# Editing a nanobody against Pseudomonas elongation factor Tu

Target, elongation factor Tu from Pseudomonas (possibly a single domain): MMIIALLLDGTPRNGVERGQVLAKPGTINAYSRFEAQIYLIPHEEGGRLSPIHEGWKSQFFFRTLDVTGTCELSSRVQMVEPGQHATVTVTLIAPIAMQPELRFAIREAGRTVGAGVVTRPLS

Starting nanobody, numbered sequentially along the chain: QVQLQESGGGLVQAGGSLRLSCAASGNTDSIFDMGWYRQAPGKEREFVAAIIVYDSTNYADSVKGRFTISRDNAKNTVYLQMNSLKPEDTAVYYCASEFRRYWGQGTQVTVSS

All structures and binding outcomes here are predictions from modelled interfaces, not measurements.

## Candidate 1: Y54A/F99L

Problem: The starting design is the first reference. How does it fare with Y54A in CDR2 and F99L in CDR3?

Solution: The candidate ranks far lower and cannot be placed reliably on the target. In the reference, binder Y54 lies against target F61, F62 and R63 and hydrogen-bonds to the backbone of R63 and R103, while binder F99 rests on target Y39 and A115. Losing both rings probably removes too much support, but this pair alone cannot apportion the damage.

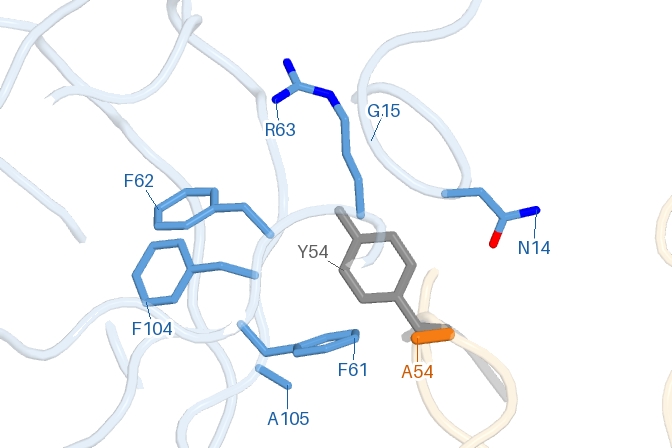
Y54A laid onto the earlier pose near target F61, F62 and R63, with the old side chain gray, the new one orange and target residues blue. Here and below, any dashes link polar atoms that lie close in one sampled model; the text counts only contacts that most of the models share.

## Candidate 2: F99L

Problem: What does F99L do alone?

Solution: It underperforms in silico. Leucine still touches target Y39 and A115, and its backbone gains a hydrogen bond to target H85, so a flat ring may simply fit this surface better. The setback is milder than with the pair, suggesting that Y54A adds damage of its own.

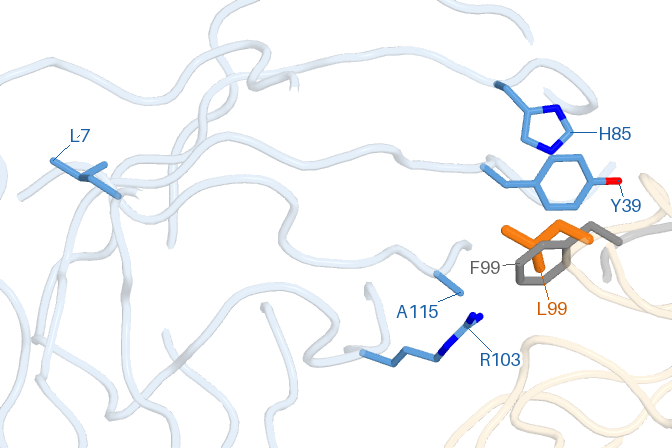
F99L beside target Y39, H85 and A115.

## Candidate 3: S56N

Problem: What follows when S56N puts an amide in CDR2?

Solution: The modelled interaction gets stronger, and this candidate becomes the reference. Asparagine keeps serine's hydrogen bond to target T112 and also nestles against that residue. Binder V53 gains contact with target F104, and binder N58 bonds to the T112 backbone. The closer fit apparently outweighs losing the bond from binder Y54 to the target R63 backbone.

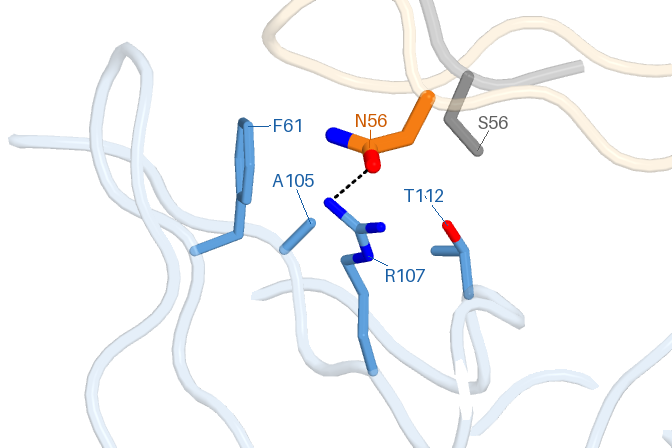
S56N near target A105, R107 and T112.

## Candidate 4: T28I

Problem: Does the hydrophobic edit T28I in CDR1 matter?

Solution: The prediction is essentially unchanged, and the edit is not kept. Neither residue makes lasting contact with the target, so the added hydrophobic surface seems to have no partner.

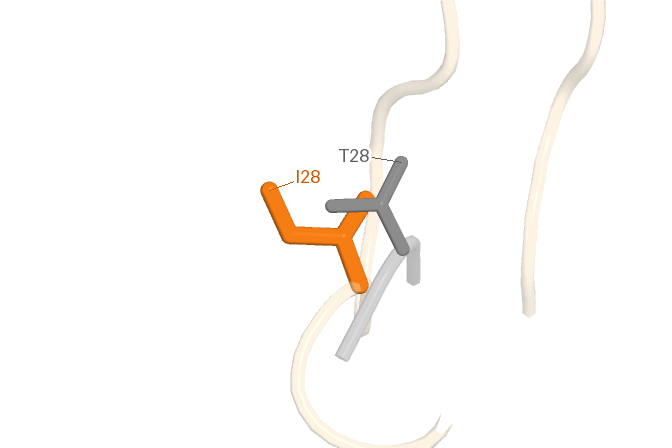
T28I, with no target residue close enough to draw.

## Candidate 5: T57P/F99M

Problem: How does T57P in CDR2 combine with F99M in CDR3?

Solution: The pair comes out far behind in the prediction, with no dependable docking arrangement. Binder T57 has no stable target contact, but proline could distort the backbone between binder N56 and N58, which both do. Methionine removes the ring resting on target Y39. Either edit, or both, could be responsible.

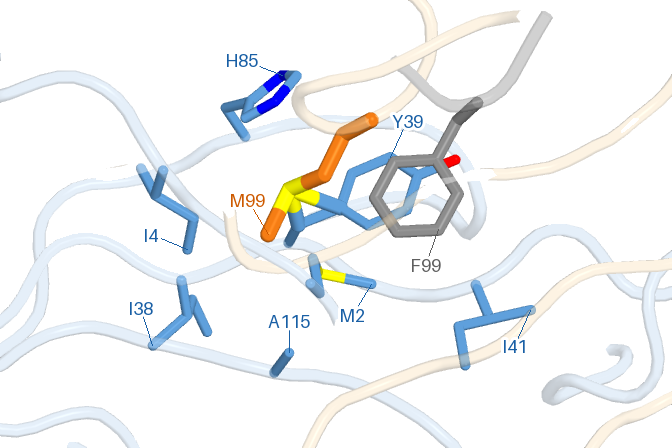
F99M near target Y39, I41 and A115.

## Candidate 6: S30R

Problem: What is the effect of adding a positive charge to CDR1 with S30R?

Solution: The candidate ranks about level, so the reference stays. Serine only grazes target R103, whereas arginine bonds to it through its own backbone. Meanwhile binder D29 loses its backbone bond to R103, and binder F32 loses contact with target G116. This looks like an even trade.

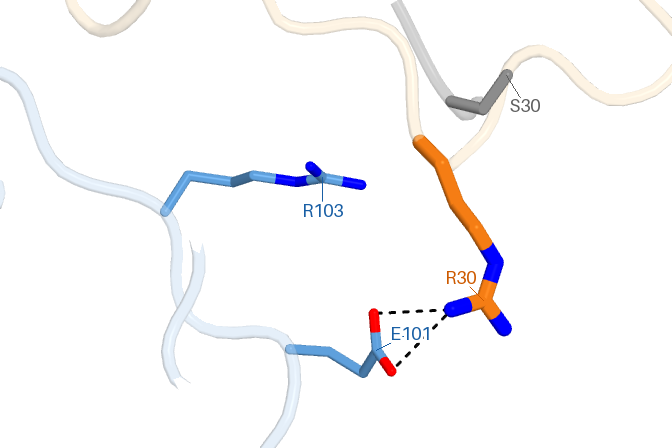
S30R near target E101 and R103.

## Candidate 7: D33Q

Problem: What happens when D33Q removes a negative charge from CDR1?

Solution: The edit is expected to enhance affinity and joins S56N in the reference. Neither side chain holds a target contact, although binder F99 gains one with target I41. The effect may be indirect, and the contacts do not fully explain it.

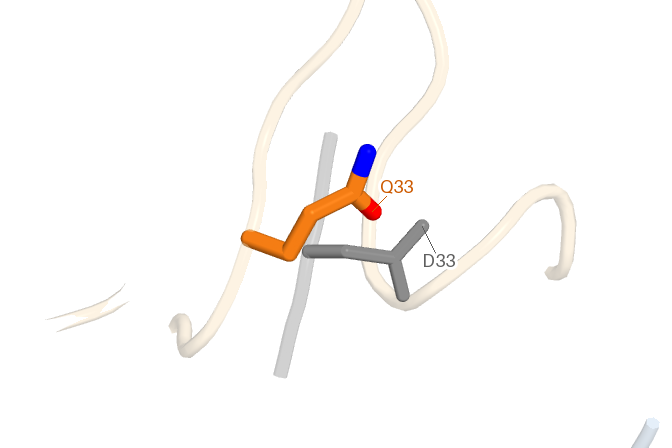
D33Q, with no target residue within drawing range.

## Candidate 8: D29S

Problem: How does D29S, also removing a CDR1 charge, compare?

Solution: Predicted binding holds about steady, and D29 stays. Aspartate only brushes target R103 here, while serine forms a backbone hydrogen bond to it. As with S30R, a backbone bond from this stretch to R103 brings no clear gain.

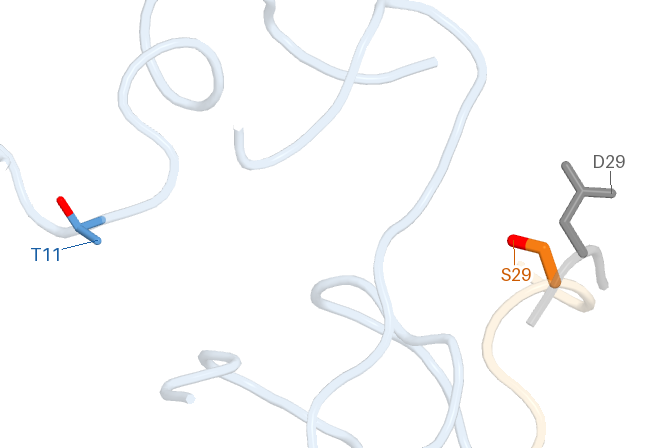
D29S near target T11.

## Candidate 9: Y54V

Problem: What does the small, branched side chain of Y54V do in CDR2?

Solution: The modelled interaction gets weaker. Binder Y54 touches target F61, F62, R63 and R103 and bonds to the R103 backbone, but valine retains only the R63 contact. The pose moves, and binder F32 leaves target G116. Valine is probably too short to span this patch.

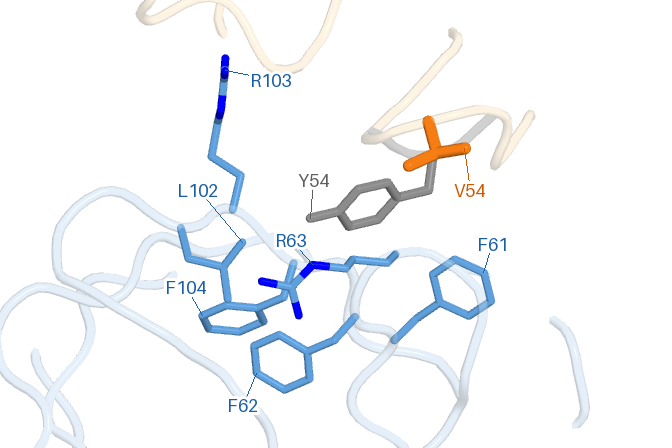
Y54V beside target F61, F62, R63 and R103.

## Candidate 10: Y54N

Problem: And how does the polar edit Y54N fare?

Solution: It ranks far lower than the reference. Asparagine touches target F61 and R63 and bonds to the F61 backbone, but loses F62 and R103. A hydrogen bond to a different partner seems a poor substitute for tyrosine's reach and broad ring.

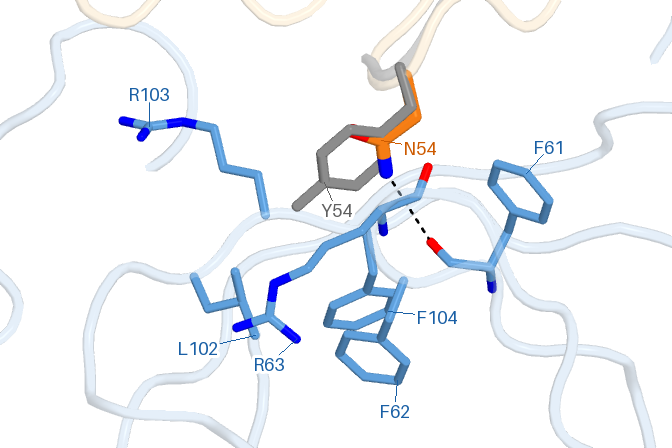
Y54N near target F61, R63 and R103.

## Candidate 11: F99Y/R101V

Problem: What comes of making F99Y and R101V together in CDR3?

Solution: The candidate underperforms badly in silico. Tyrosine keeps target Y39 and I41 but loses phenylalanine's contacts with I4 and A115. Valine gives up the contacts binder R101 makes with target M2 and A5. Both losses could matter, and neither edit is tested alone.

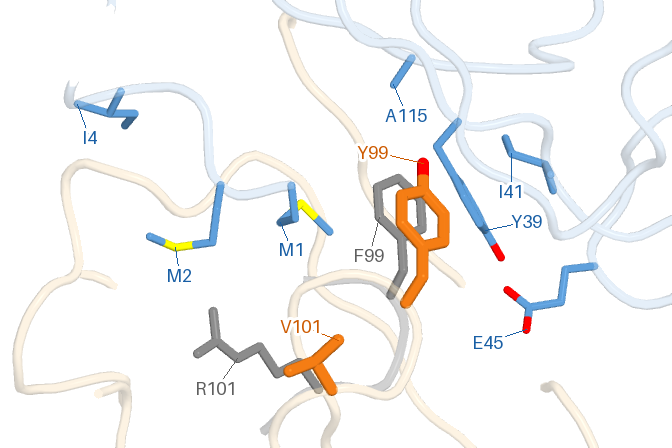
F99Y/R101V near target M2, I4, Y39, I41 and A115.

## Candidate 12: N56D

Problem: What if N56D turns the CDR2 amide into an acid?

Solution: It comes out behind in the prediction. Aspartate replaces asparagine's hydrogen bond to target R107 with a salt bridge and still bonds to target T112, while binder Y54 regains its bond to the target R63 backbone. However, the close fit against T112 goes, as does the bond from binder N58 to its backbone. Serine lacks those same two contacts, suggesting that they matter more than charge pairing.

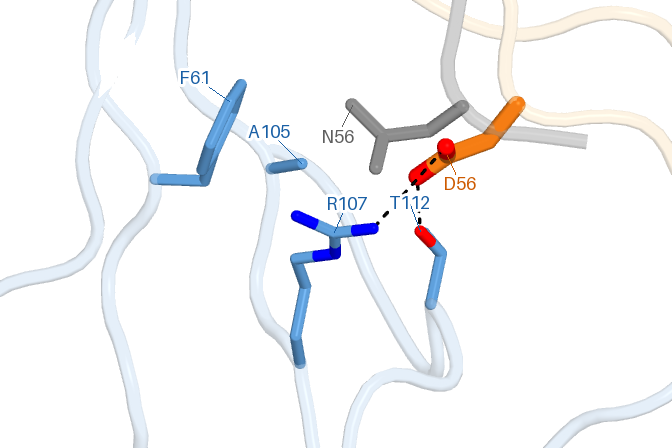
N56D beside target R107 and T112.

## Candidate 13: V53R

Problem: How does the long, charged side chain of V53R affect the design?

Solution: It is expected to reduce affinity sharply. In CDR2, valine sits against target R103, F104 and A105, whereas arginine settles on none, probably because of its bulk and its like charge with R103. Binder I31, F32 and Y54 also lose contacts, with target R103, G116 and F62 respectively. New contacts from binder F32 to target F104 and from binder E98 to R103, the latter a salt bridge, do not compensate.

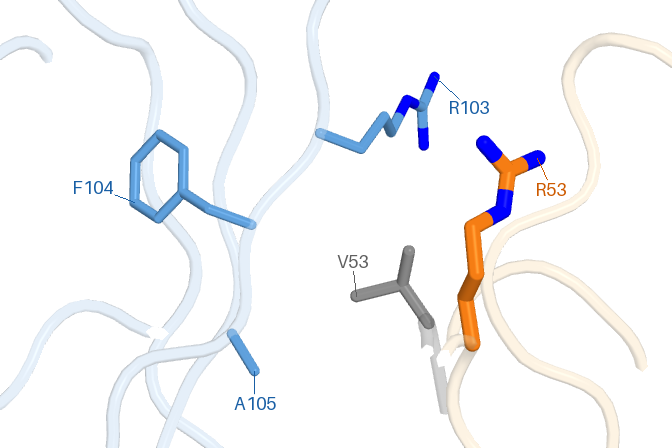
V53R near target R103, F104 and A105.

## Candidate 14: F99V

Problem: Where does the CDR3 edit F99V leave the design?

Solution: The candidate ranks lower. Valine keeps target Y39 and picks up H85, but loses I4, I41 and A115 as the binder repositions. Binder F32 now touches Y39, and binder Q33 bonds to target E45, without making up the difference. As with leucine, a smaller aliphatic group seems unable to replace the ring.

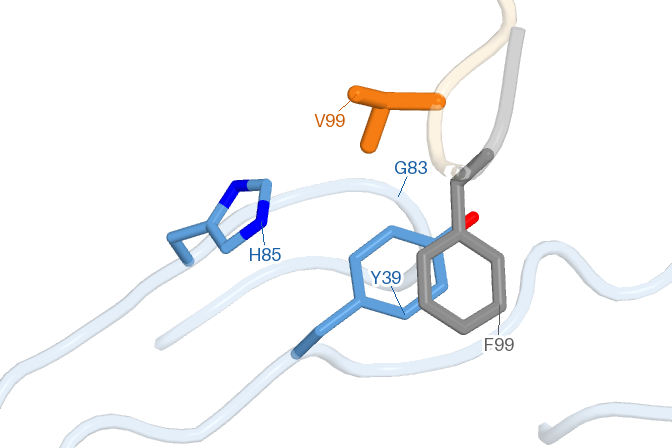
F99V near target Y39 and H85, with the old binder laid onto the new pose.

## Candidate 15: R100P

Problem: What does introducing proline into CDR3 with R100P do?

Solution: The modelled interaction weakens. Arginine's salt bridge to target E45 disappears, and proline finds no partner. In the altered pose, binder E98 touches target Y39, binder F99 trades target I41 for Q37 and H85, and binder N58 loses its bond to the target T112 backbone. Both the missing charge and proline's rigidity may contribute.

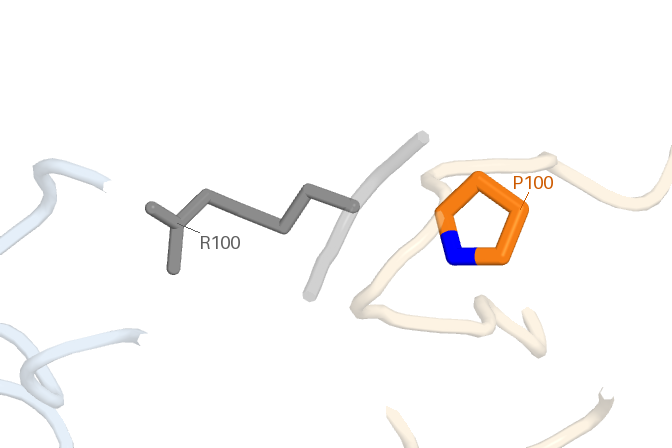
R100P, with the old binder laid onto the new pose and no target residue close enough to draw.

## Candidate 16: I31L/M34I

Problem: How do two conservative CDR1 edits, I31L/M34I, perform?

Solution: The pair outperforms the reference in silico and is carried forward. Neither new residue keeps in contact with the target, and the backbone bond from binder I31 to target R103 is lost. The pose adjusts, with binder D29 forming a salt bridge to R103, binder N56 reaching target A105 and binder F32 leaving target G116. The edits may reshape CDR1, but neither can be credited separately.

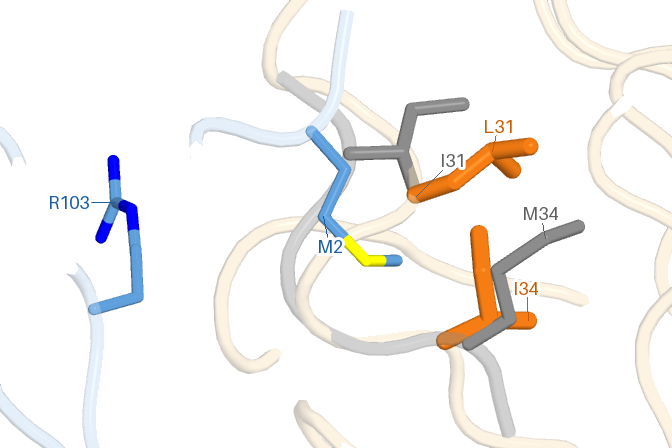
I31L/M34I near target M2 and R103.

## Candidate 17: R100Y

Problem: What results from placing an aromatic ring in CDR3 with R100Y?

Solution: The candidate falls far behind in the prediction. Tyrosine cannot replace the salt bridge to target E45 and forms no lasting contact. As the binder moves, its F32 regains target G116, but its D29 loses target R103 and its F99 loses target I41. Together with R100P, this points to a need for arginine's charge and reach.

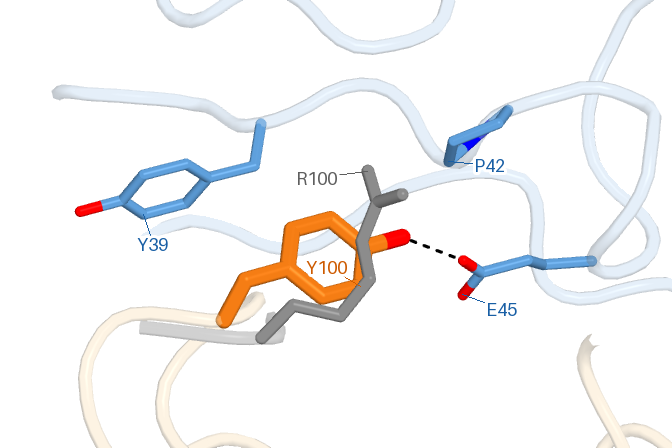
R100Y near target Y39, P42 and E45.

## Candidate 18: Y54F

Problem: How much does Y54F, which removes only a hydroxyl, change things?

Solution: The modelled interaction gets much weaker, so the reference stays. Phenylalanine still meets target F61, F62 and R63 but loses both the contact with R103 and the bond to its backbone. The binder's D29 salt bridge to R103 and its N56 contact with target A105 vanish too. The hydroxyl probably anchors the ring, since every replacement tested alone loses that backbone bond, though this does not explain why valine's setback is milder.

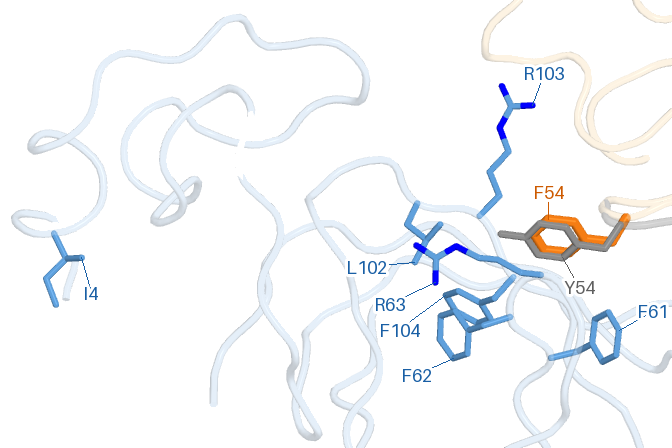
Y54F beside target F61, F62, R63 and R103.

## The resulting design

The best design overall is candidate 16, carrying I31L/D33Q/M34I/S56N. It ranks far higher than the start, and its interface is predicted with confidence.

Final sequence: QVQLQESGGGLVQAGGSLRLSCAASGNTDSLFQIGWYRQAPGKEREFVAAIIVYDNTNYADSVKGRFTISRDNAKNTVYLQMNSLKPEDTAVYYCASEFRRYWGQGTQVTVSS

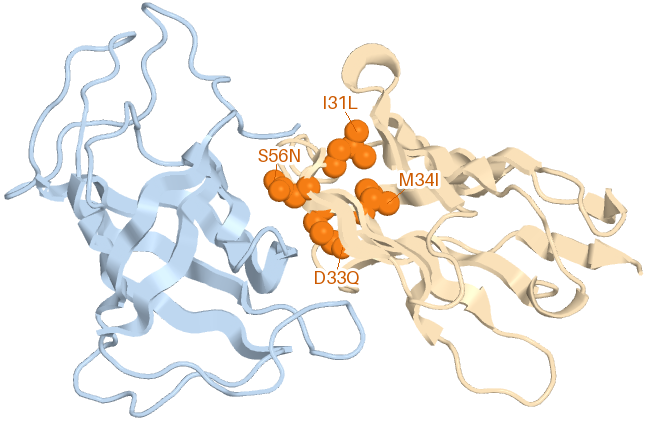
The whole final complex, with the target pale blue, the binder pale orange and side chains that differ from the start as orange spheres.

## What this target wants from a binder

In CDR2, the predictions favor tyrosine at binder position 54, with its ring against target F61, F62 and R63 and a hydrogen bond to the R103 backbone. They favor compact, nonpolar valine at 53 against target R103, F104 and A105, and neutral asparagine at 56 against target A105 and T112.

In CDR3, they favor phenylalanine at 99 for target Y39, I41 and A115, and arginine at 100 for target E45. Binder Y37, F47 and N58 also engage E45, and binder I52 and N58 meet T112, though these positions are untested.

In CDR1, binder D29 and F32 contact target R103, with D29 also touching target M1. The predictions favor Q33 and the L31/I34 pair, apparently for indirect reasons, and are indifferent to the edits tried at 28 to 30.

They argue against replacing binder Y54, shrinking F99, giving up R100, or placing arginine at 53 or aspartate at 56. A new hydrogen bond or salt bridge does not reliably improve predicted binding when existing close contacts are lost.